A binder for this site on bacterial 6-carboxy-5,6,7,8-tetrahydropterin synthase has to deal with a chemically mixed surface. Nonpolar side chains lie among acids, arginines and exposed backbone on neighboring helices and loops, and any polar group that the binder covers gives up water and needs a new partner. The binder here is an antibody Fv. The structures are models, so every effect on binding is a prediction, not a measurement.

The target sequence is: MYYVTKRLEISAAHRLDLSYESKCTSMHGHNWIITVHCRAEELNADGMVVDFTDIKRTVLGALDHRCLNDILPFNPTAENIARWICDNVEHCYRVDVRESEGNTASYEKDL

The starting design is: VH: QVQLVQSGAEVKKPGASVKVSCKASGYTFADYFMHWVRQAPGQGLEWMGYILPRALVIKYNEKFKGKATMTSDTSASTAYMELSSLRSDDTAVYYCARLGTMTDKRAYWGQGTTVTVSS VL: DIVMTQSPSTLSASVGDRVTITCKASQSVDYWLAWYQQKPGKAPKLLISDASSLQSGVPSRFSGSGSGTEFTLTISSLQPDDFATYFCQQYDVSPVTFGQGTKLEIK

Here is the predicted structure of the unmutated complex.
């Protein structure tokens, strides 16, 4: 099994739909640290699990410098963002999303 | 007002290809996912994939990988879906759609393009 | 992929009846579920988003409920314009998937 990891930073705003009022229910932004974990039993024709530039294009192209509520059909929590990224990156099995210092959410696919 | 206008009906023979267009207006085309959905005669709706034009983020339903190719032309605000190596079971209505987001829960559908594959 | 299963496949009813259509998901989709109405030769029309949120311009006789794996669309008093095919759709995870449809026919 081959493993690769790509760490990215994006700037994005979001607003959360919560059952209670908080600062998160108003539009606000973060510098998000995103770590994408991929694996494969066999490498592709170029000797890679996945091209790092494809990971970067997907994550930055979709999310960077955006209000996430304008793009995504679900509540853009760090957990849901992690799952969306994992679902849209080939060979991805885990994504970590840090929205602020000490606040990290992760999504990992079942095997 | 958001509108999606698709190209007209097509009749094709087996083995041919077809390219369906979907011209968008009333919003910033590049910033939203465009979905493609097919409906075979008398059947339900089947999601084919989506494209995000600003970054060419494309996801296909595995069933349609190799059959469908999604592209876009941002300067024309137009999404395209090409079907190759047509078979009779590719006969369907093909829709483009901009589906809901957290900010805008509305759904906008093209009028549909009927593709008929017959000998 | 999340399989969306509707029941019944066909429903016969009269004007004024209360009808209920069920949609079951093969795994939880939380409340990320929509209901569509489709008439022959027309594109689907969104009725309900987020399981229960009625779209603007949709008559109040339509309602949706449920969360997780089981959802219902209810028409409280069926009108002639309501004879159509109804689809549920989940958007919790890619790929977006639809139920097979429920055809609502006049008795």
């Amino acid at each position: 099994m081959y493993y690769v990891t790509k760490r990215l930073e994006i700037s994005a705003a979001h607003r959360l739909d919560l059952s209670y009022e908080s600062k998160c229910t108003s539009m606000h932004g973060h510098n998000w640290i995103i770590t994408v974990h991929c694996r494969a039993e066999e490498l592709n024709a170029d000797g890679m699990v996945v091209d790092f530039t494809d990971i970067k294009r997907t994550v930055l192209g979709a999310l960077d410098h955006r209000c996430l509520n304008d793009i995504l059909p679900f509540n853009p929590t760090a957990e849901n963002i992690a799952r969306w990224i994992c679902d849209n990156v080939e060979h991805c099995y885990r994504v970590d999303v840090r929205e602020s210092e000490g606040n990290t959410a992760s999504y990992e696919k079942d095997l | 007002q958001v509108q999606l206008v698709q190209s007209g009906a097509e009749v094709k023979k087996p083995g041919a290809s077809v390219k369906v267009s979907c011209k968008a207006s009333g919003y910033t085309f590049a910033d939203y996912f465009m979905h493609w959905v097919r409906q075979a005669p008398g059947q339900g709706l089947e999601w084919m994939g989506y494209i995000l034009p600003r970054a060419l983020v494309i996801k296909y339903n595995e069933k349609f990988k190799g059959k469908a190719t999604m592209t876009s032309d941002t300067s024309a605000s137009t999404a395209y879906m090409e079907l190759s190596s047509l078979r009779s079971d590719d006969t369907a209505v093909y829709y483009c759609a901009r589906l809901g987001t957290m900010t805008d829960k509305r759904a906008y559908w093209g009028q549909g393009t009927t593709v008929t594959v017959s000998s | 992929d999340i399989v969306m299963t509707q029941s019944p496949s066909t429903l016969s009813a009269s004007v004024g009846d209360r009808v209920t259509i069920t949609c079951k998901a093969s795994q939880s989709v939380d409340y990320w579920l929509a209901w569509y109405q489709q008439k022959p030769g027309k594109a689907p029309k969104l009725l309900i988003s987020d399981a229960s949120s009625l779209q603007s311009g949709v008559p109040s006789r339509f309602s949706g409920s449920g969360s997780g794996t089981e959802f219902t669309l209810t028409i409280s008093s069926l009108q002639p314009d309501d004879f159509a095919t109804y689809f549920c759709q989940q958007y919790d995870v890619s790929p977006v998937t639809f139920g097979q449809g429920t055809k609502l026919e006049i008795k």

Numbering runs sequentially along each chain and follows no antibody scheme. Binder residues are marked heavy or light, and unmarked numbered residues belong to the target. At the start, heavy CDR3 lies along the target from Asn69 to Pro76, heavy CDR2 meets the helix around Arg57 to Ala62, and the light chain reaches Pro73, Phe74, Asn75 and Arg83.

Changing heavy Leu52 to Val is predicted to destabilize the complex. The leucine, in CDR2, rests against target Ala62, whereas valine only grazes Trp84. Nearby contacts rearrange, with heavy Ala55 taking up Ala62 and heavy Lys59 losing its hydrogen bond to the Asp87 backbone. Valine is probably too short to fill the same space against the helix.

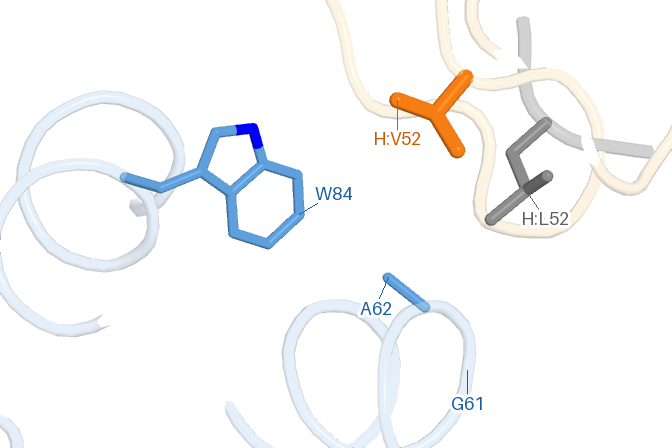
Heavy Leu52 to Val, with the old side chain in gray, the new one in orange, and target Gly61, Ala62 and Trp84 in blue. Here and below, any dashes link polar atoms that lie close in one sampled model; the description keeps to bonds found in a majority of the models.

Heavy Met102 to Gln, in CDR3, is predicted to destabilize the complex severely. The methionine pairs its backbone with those of Asn69 and Leu72 and lies against Asn69 and the loop from Pro73 to Pro76. Glutamine has similar reach but ends in a polar amide. The mutant cannot be placed reliably on the target, so its contacts offer no explanation.

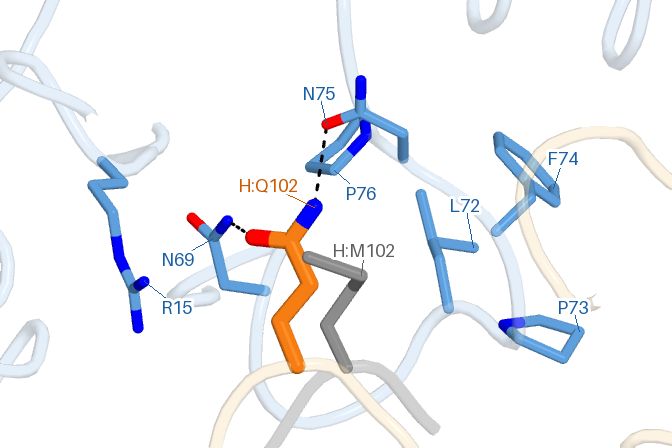
Heavy Met102 to Gln, beside target Asn69 and the loop from Leu72 to Pro76.

A large destabilization is also predicted for heavy Asp31 to Phe. This CDR1 aspartate hydrogen-bonds through its backbone to target Arg66, and with phenylalanine the model finds no dependable binding mode. Since phenylalanine has the same backbone groups, the cause is presumably its bulk or the loss of negative charge near the arginine.

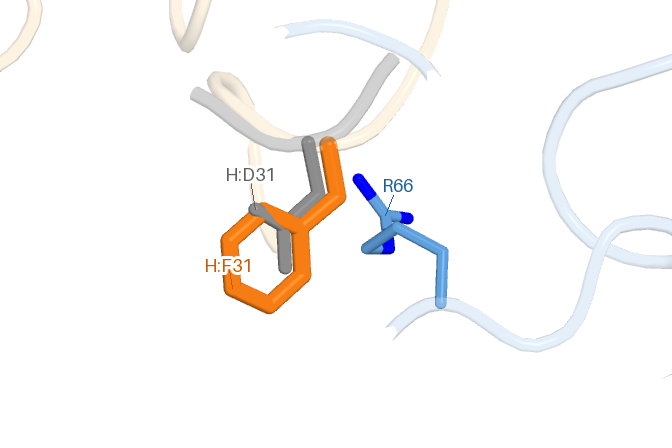
Heavy Asp31 to Phe, with target Arg66.

Replacing heavy Arg54 with Gln in CDR2 is predicted to destabilize the complex. The arginine sits near the like charge of target Arg66, but it also donates a hydrogen bond to the Gly61 backbone. Glutamine removes both the repulsion and the bond, and merely brushes those residues. The arginine's contact seems to be worth its electrostatic cost.

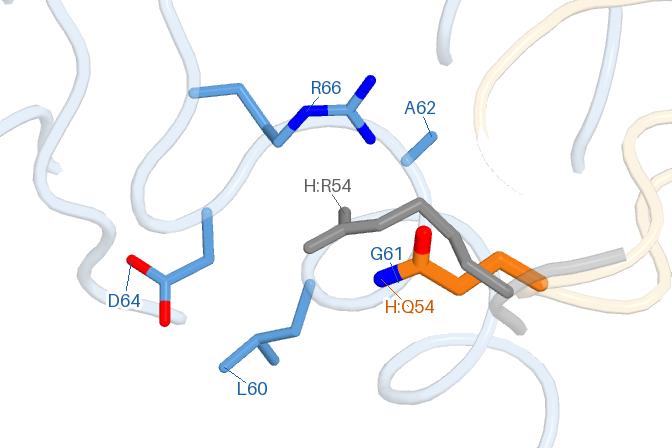
Heavy Arg54 to Gln, near target Gly61, Asp64 and Arg66.

With heavy Gly100 changed to Ile, the complex is predicted to be far less stable. This CDR3 glycine makes only glancing contact with Pro73, and the mutant has no well-defined position on the target. Glycine may provide room or a backbone conformation that a branched side chain cannot.

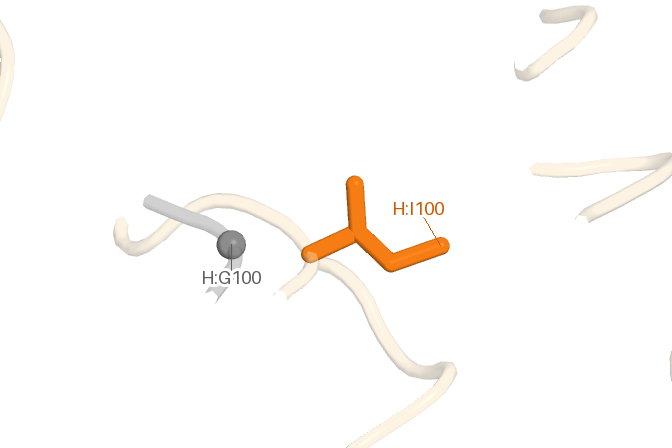
Heavy Gly100 to Ile, with no target residue near enough to be drawn.

Heavy Arg54 to Glu is predicted to destabilize the complex. An acid could in principle pair with target Arg66, but this glutamate hardly reaches it. The bond to Gly61 goes, as do the backbone hydrogen bonds from heavy Asp31 to Arg66 and from heavy Ala55 and heavy Leu56 to Arg57. Neither neutralizing nor reversing the charge replaces what arginine supplies.

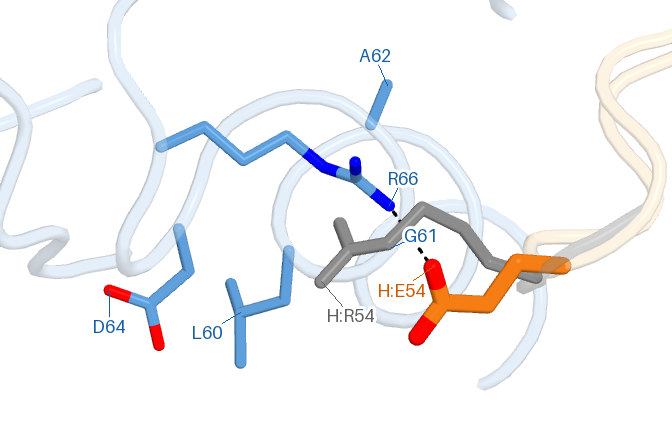
Heavy Arg54 to Glu, near target Gly61, Asp64 and Arg66.

For heavy Asp31 to Trp, the prediction is a strongly destabilized complex. Where aspartate makes its backbone bond to Arg66, tryptophan yields no trustworthy arrangement. This matches the phenylalanine result, though both add a ring and remove a charge, so the two effects cannot be separated.

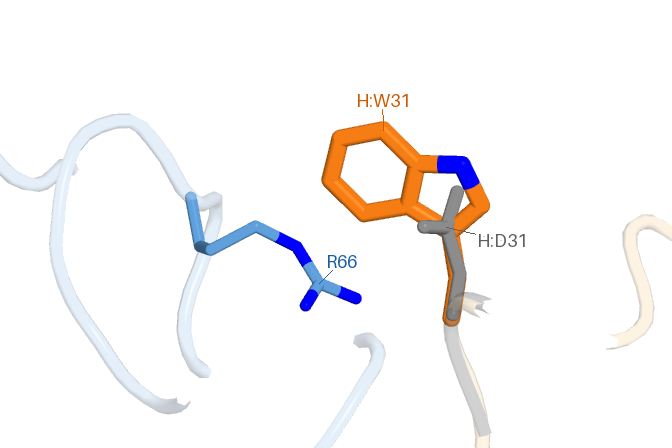
Heavy Asp31 to Trp, with target Arg66.

Heavy Val57 to Tyr is predicted to destabilize the complex greatly. The CDR2 valine sits against Thr58 on the target helix, and the mutant does not dock convincingly. A site that suits a compact aliphatic group may lack room for a phenol ring.

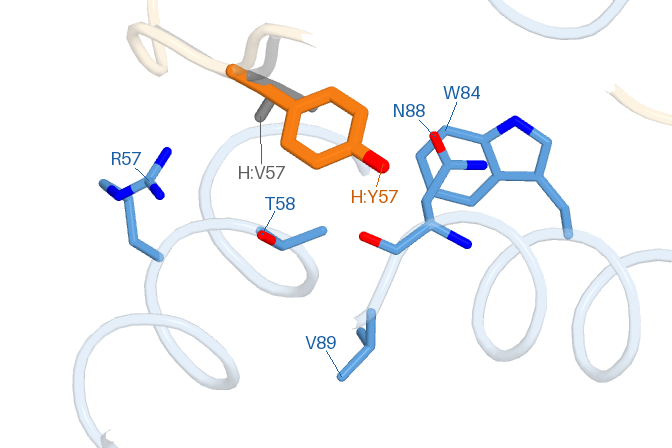
Heavy Val57 to Tyr, overlaid on the earlier design's pose, with target Arg57, Thr58, Trp84 and Asn88.

Changing light Trp32 to Thr, in CDR1, is predicted to destabilize the complex. The indole covers Phe74 and Asn75, while threonine keeps no lasting contact with the target. The antibody shifts, so that heavy Phe33 gains contact with Leu72 and Pro73 but heavy CDR2 loses its backbone bonds to Arg57. A ring here probably helps set the orientation of the whole Fv.

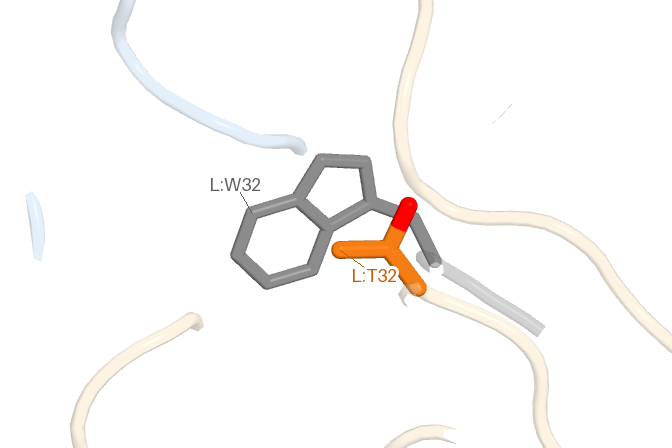
Light Trp32 to Thr, with the old binder overlaid on the new pose and no target residue near enough to be drawn.

Heavy Thr103 to Ser, in CDR3, is predicted to stabilize the complex. Serine keeps the hydrogen bonds to the Asn69 backbone and the Asp70 side chain, gives up the one to the Asp70 backbone, and settles against Asn69. Heavy Thr101 gains a bond to the Asn69 backbone, and the backbone of light Asp92 gains one to Arg83. Dropping the methyl while keeping the hydroxyl may let the loop seat more closely. This mutant replaces the start as the best design so far.

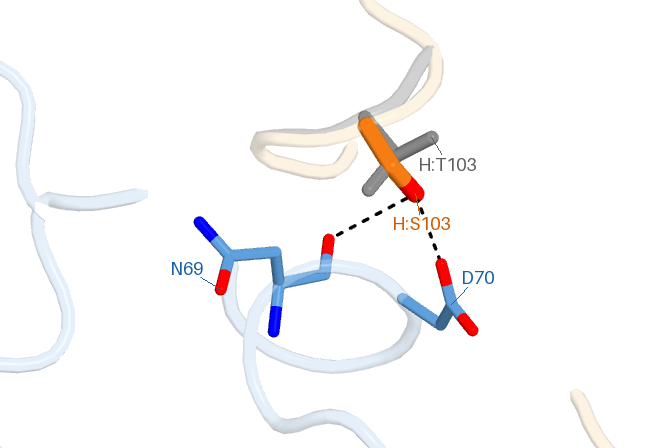
Heavy Thr103 to Ser, with target Asn69 and Asp70.

On that background, heavy Thr101 to Ile together with light Ser94 to Asp is predicted to destabilize the complex severely. The threonine bonds to the Asn69 backbone and lies against Asp70 and Ile71, while the serine, in light CDR3, just reaches Asp87. The mutant has no reliable placement. Losing the threonine hydroxyl or setting an acid beside Asp87 could be responsible, but neither substitution is tested alone.

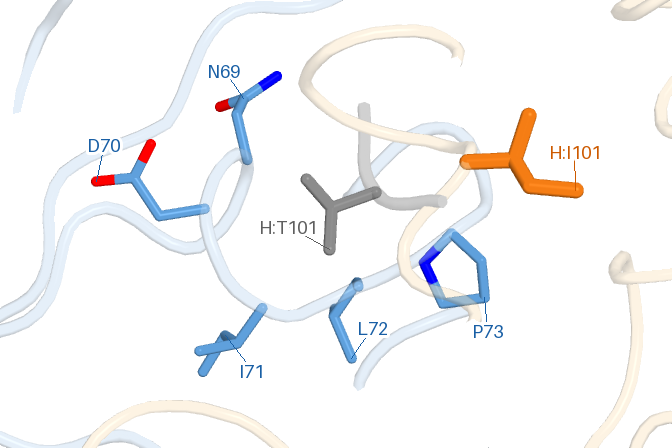
Heavy Thr101 to Ile, overlaid on the earlier design's pose, with target Asn69 through Pro73.

Heavy Met102 to Gln, now in the presence of heavy Ser103, again brings a large predicted destabilization. Methionine still pairs with the Asn69 and Leu72 backbones and covers Pro73 to Asn75, and glutamine again leaves the binding mode unresolved. The neighboring serine does not rescue it.

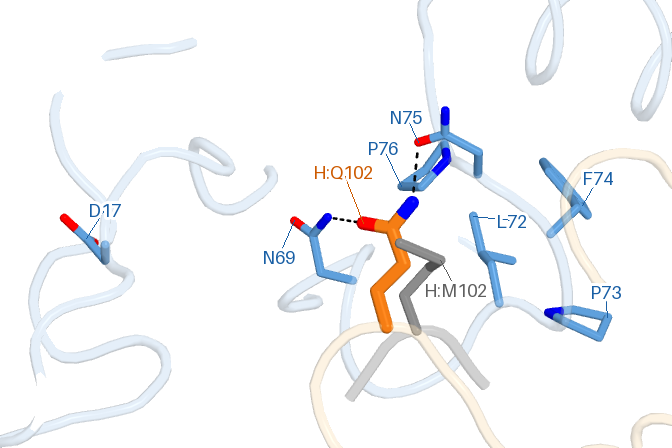
Heavy Met102 to Gln, with target Asp17, Asn69 and Leu72 through Pro76.

Combining light Trp32 to Tyr with light Val93 to Ser is predicted to stabilize the complex. Tyrosine keeps a ring against Phe74 and now hydrogen-bonds to the Asn75 backbone. In light CDR3, the valine only skims Arg83 and the new serine skims both Arg83 and Asp87, while light Ser94 gains a backbone bond to Asp87. Both substitutions plausibly suit this polar border, and their contributions cannot be separated. The pair is carried forward in the best design so far.

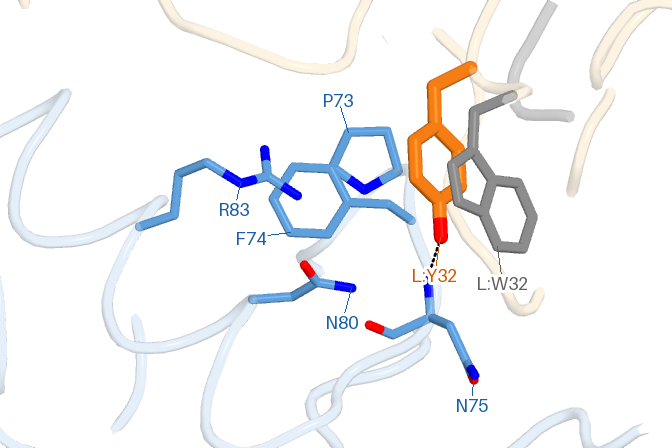
Light Trp32 to Tyr, with target Pro73, Phe74, Asn75 and Arg83.

Heavy Ser103 to Tyr is predicted to destabilize this new complex. The backbone pairing with Asn69 survives, and the ring reaches Met27 and Cys67. However, the serine's side-chain bonds to Asn69 and Asp70 disappear, along with the bond from heavy Thr101 to Asn69. A hydroxyl close to the backbone appears more useful here than extra surface.

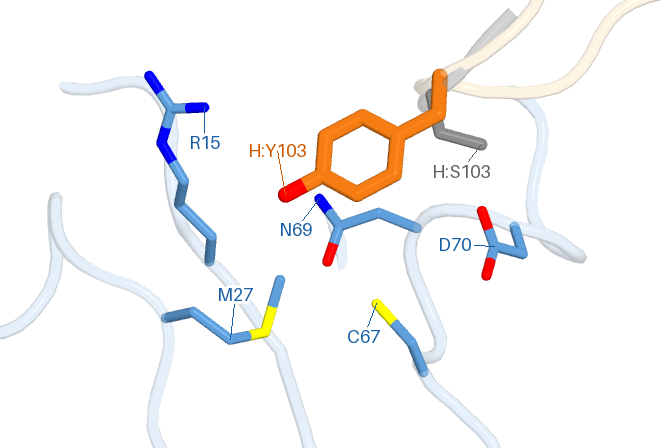
Heavy Ser103 to Tyr, among target Met27, Cys67, Asn69 and Asp70.

Heavy Met102 to Val leaves predicted stability about the same, and methionine stays. Valine retains the backbone bonds to Asn69 and Leu72 and still touches Asn69 and Phe74. It gives up Pro73 and Asn75, and the bonds from heavy Thr101 to Asn69 and heavy Lys105 to Pro73 also lapse. Methionine's full reach seems dispensable as long as the backbone pairing holds.

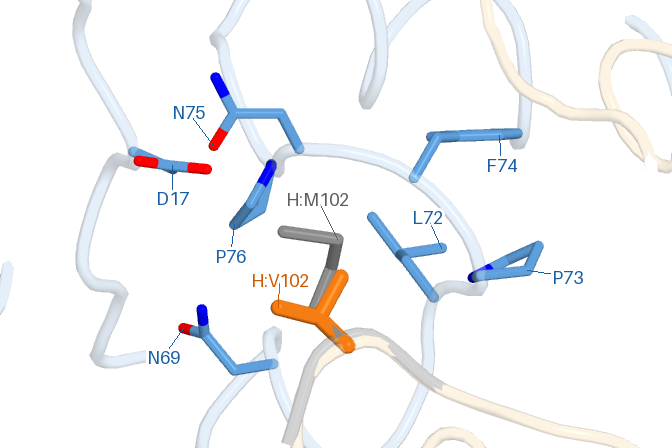
Heavy Met102 to Val, beside target Asn69 and Leu72 through Pro76.

Changing light Asp92 to Leu, in CDR3, is predicted to stabilize the complex. The aspartate makes a salt bridge and a backbone hydrogen bond with Arg83, and leucine trades these for packing against Phe74 and Arg83. Elsewhere, heavy Tyr50 gains a hydrogen bond to Trp84 and heavy Arg54 loses its bond to Gly61. Salt bridges pay a price in desolvation, so covering the phenyl ring and the arginine's aliphatic stem may be the better bargain. This becomes the best design so far.

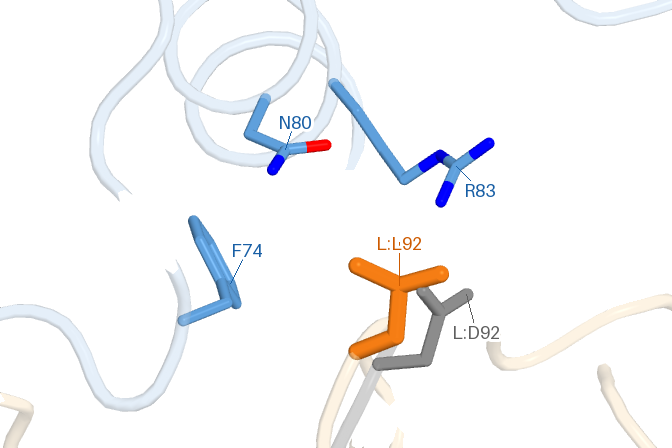
Light Asp92 to Leu, with target Phe74, Asn80 and Arg83.

Heavy Lys105 to Ser is predicted to destabilize the complex greatly. This CDR3 lysine donates a hydrogen bond to the Pro73 backbone, and the mutant's placement is uncertain. Serine is probably too short to make that bond. Yet the heavy Val102 mutant loses the same bond at no evident cost, so that contact alone does not explain the result.

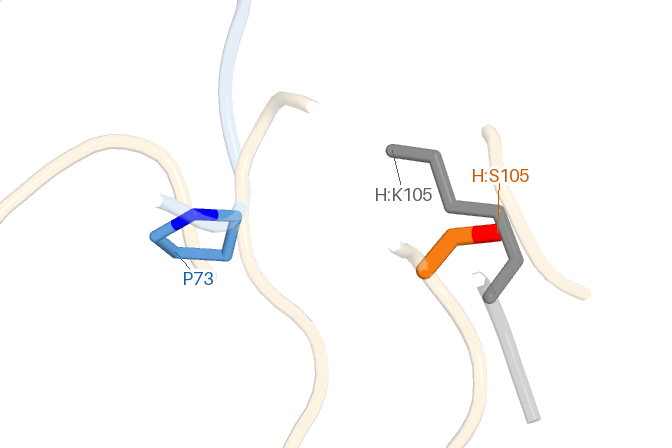
Heavy Lys105 to Ser, overlaid on the earlier design's pose, with target Pro73.

Heavy Met102 to Asn is predicted to have little effect on stability and is not kept. Asparagine preserves the backbone pairing and the contact with Asn69 and Phe74, and exchanges packing on Pro73 and Asn75 for hydrogen bonds to Asp17 and Asn69. Polarity alone is therefore an unlikely reason for the glutamine results. The position of the amide may matter, although glutamine is tested only in earlier backgrounds.

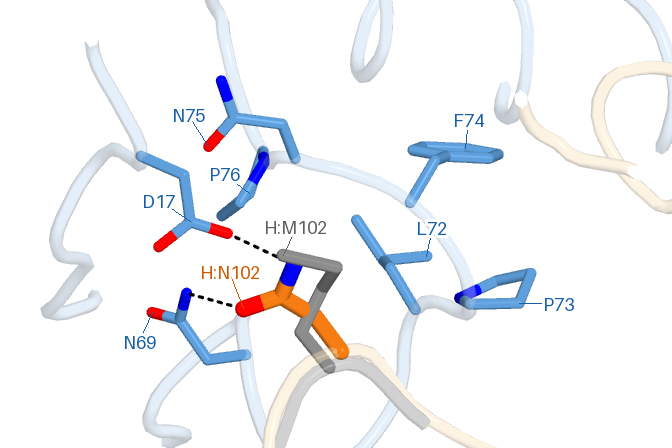
Heavy Met102 to Asn, with target Asp17, Asn69, Leu72 and Phe74.

The best design overall carries heavy Ser103, light Tyr32, light Leu92 and light Ser93, and its complex is predicted to be far more stable than the starting one.

Its sequence is: VH: QVQLVQSGAEVKKPGASVKVSCKASGYTFADYFMHWVRQAPGQGLEWMGYILPRALVIKYNEKFKGKATMTSDTSASTAYMELSSLRSDDTAVYYCARLGTMSDKRAYWGQGTTVTVSS VL: DIVMTQSPSTLSASVGDRVTITCKASQSVDYYLAWYQQKPGKAPKLLISDASSLQSGVPSRFSGSGSGTEFTLTISSLQPDDFATYFCQQYLSSPVTFGQGTKLEIK

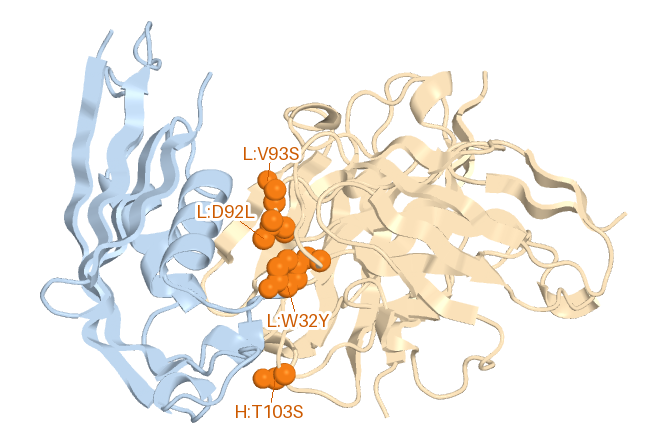
The whole final complex, with the target in pale blue, the binder in pale orange and the side chains that differ from the start as orange spheres.

For this target, the predictions favor a heavy CDR3 that pairs backbone to backbone with Asn69 and Leu72. Heavy position 102 can do this as methionine, valine or asparagine, and heavy position 103 does best with a small hydroxyl side chain serving Asn69 and Asp70. Heavy Gly100 and heavy Lys105 are best retained. Around target Phe74, the favored light chain offers an aromatic ring at position 32 and leucine at 92, with light Ser93 and light Ser94 hydrogen-bonding to Asp87. Along the target helix, the models prefer heavy Leu52 and heavy Val57 for packing, with heavy Arg54 and heavy Asp31 near Arg66.

The predictions argue against aromatic rings at heavy positions 31, 57 and 103, glutamine at heavy 102, valine at heavy 52 and threonine at light 32, as well as the combination of heavy Ile101 and light Asp94. They also warn against judging by charge alone, since removing the like charge at heavy 54 lowers modeled stability, while exchanging the salt bridge at light 92 for nonpolar contact raises it.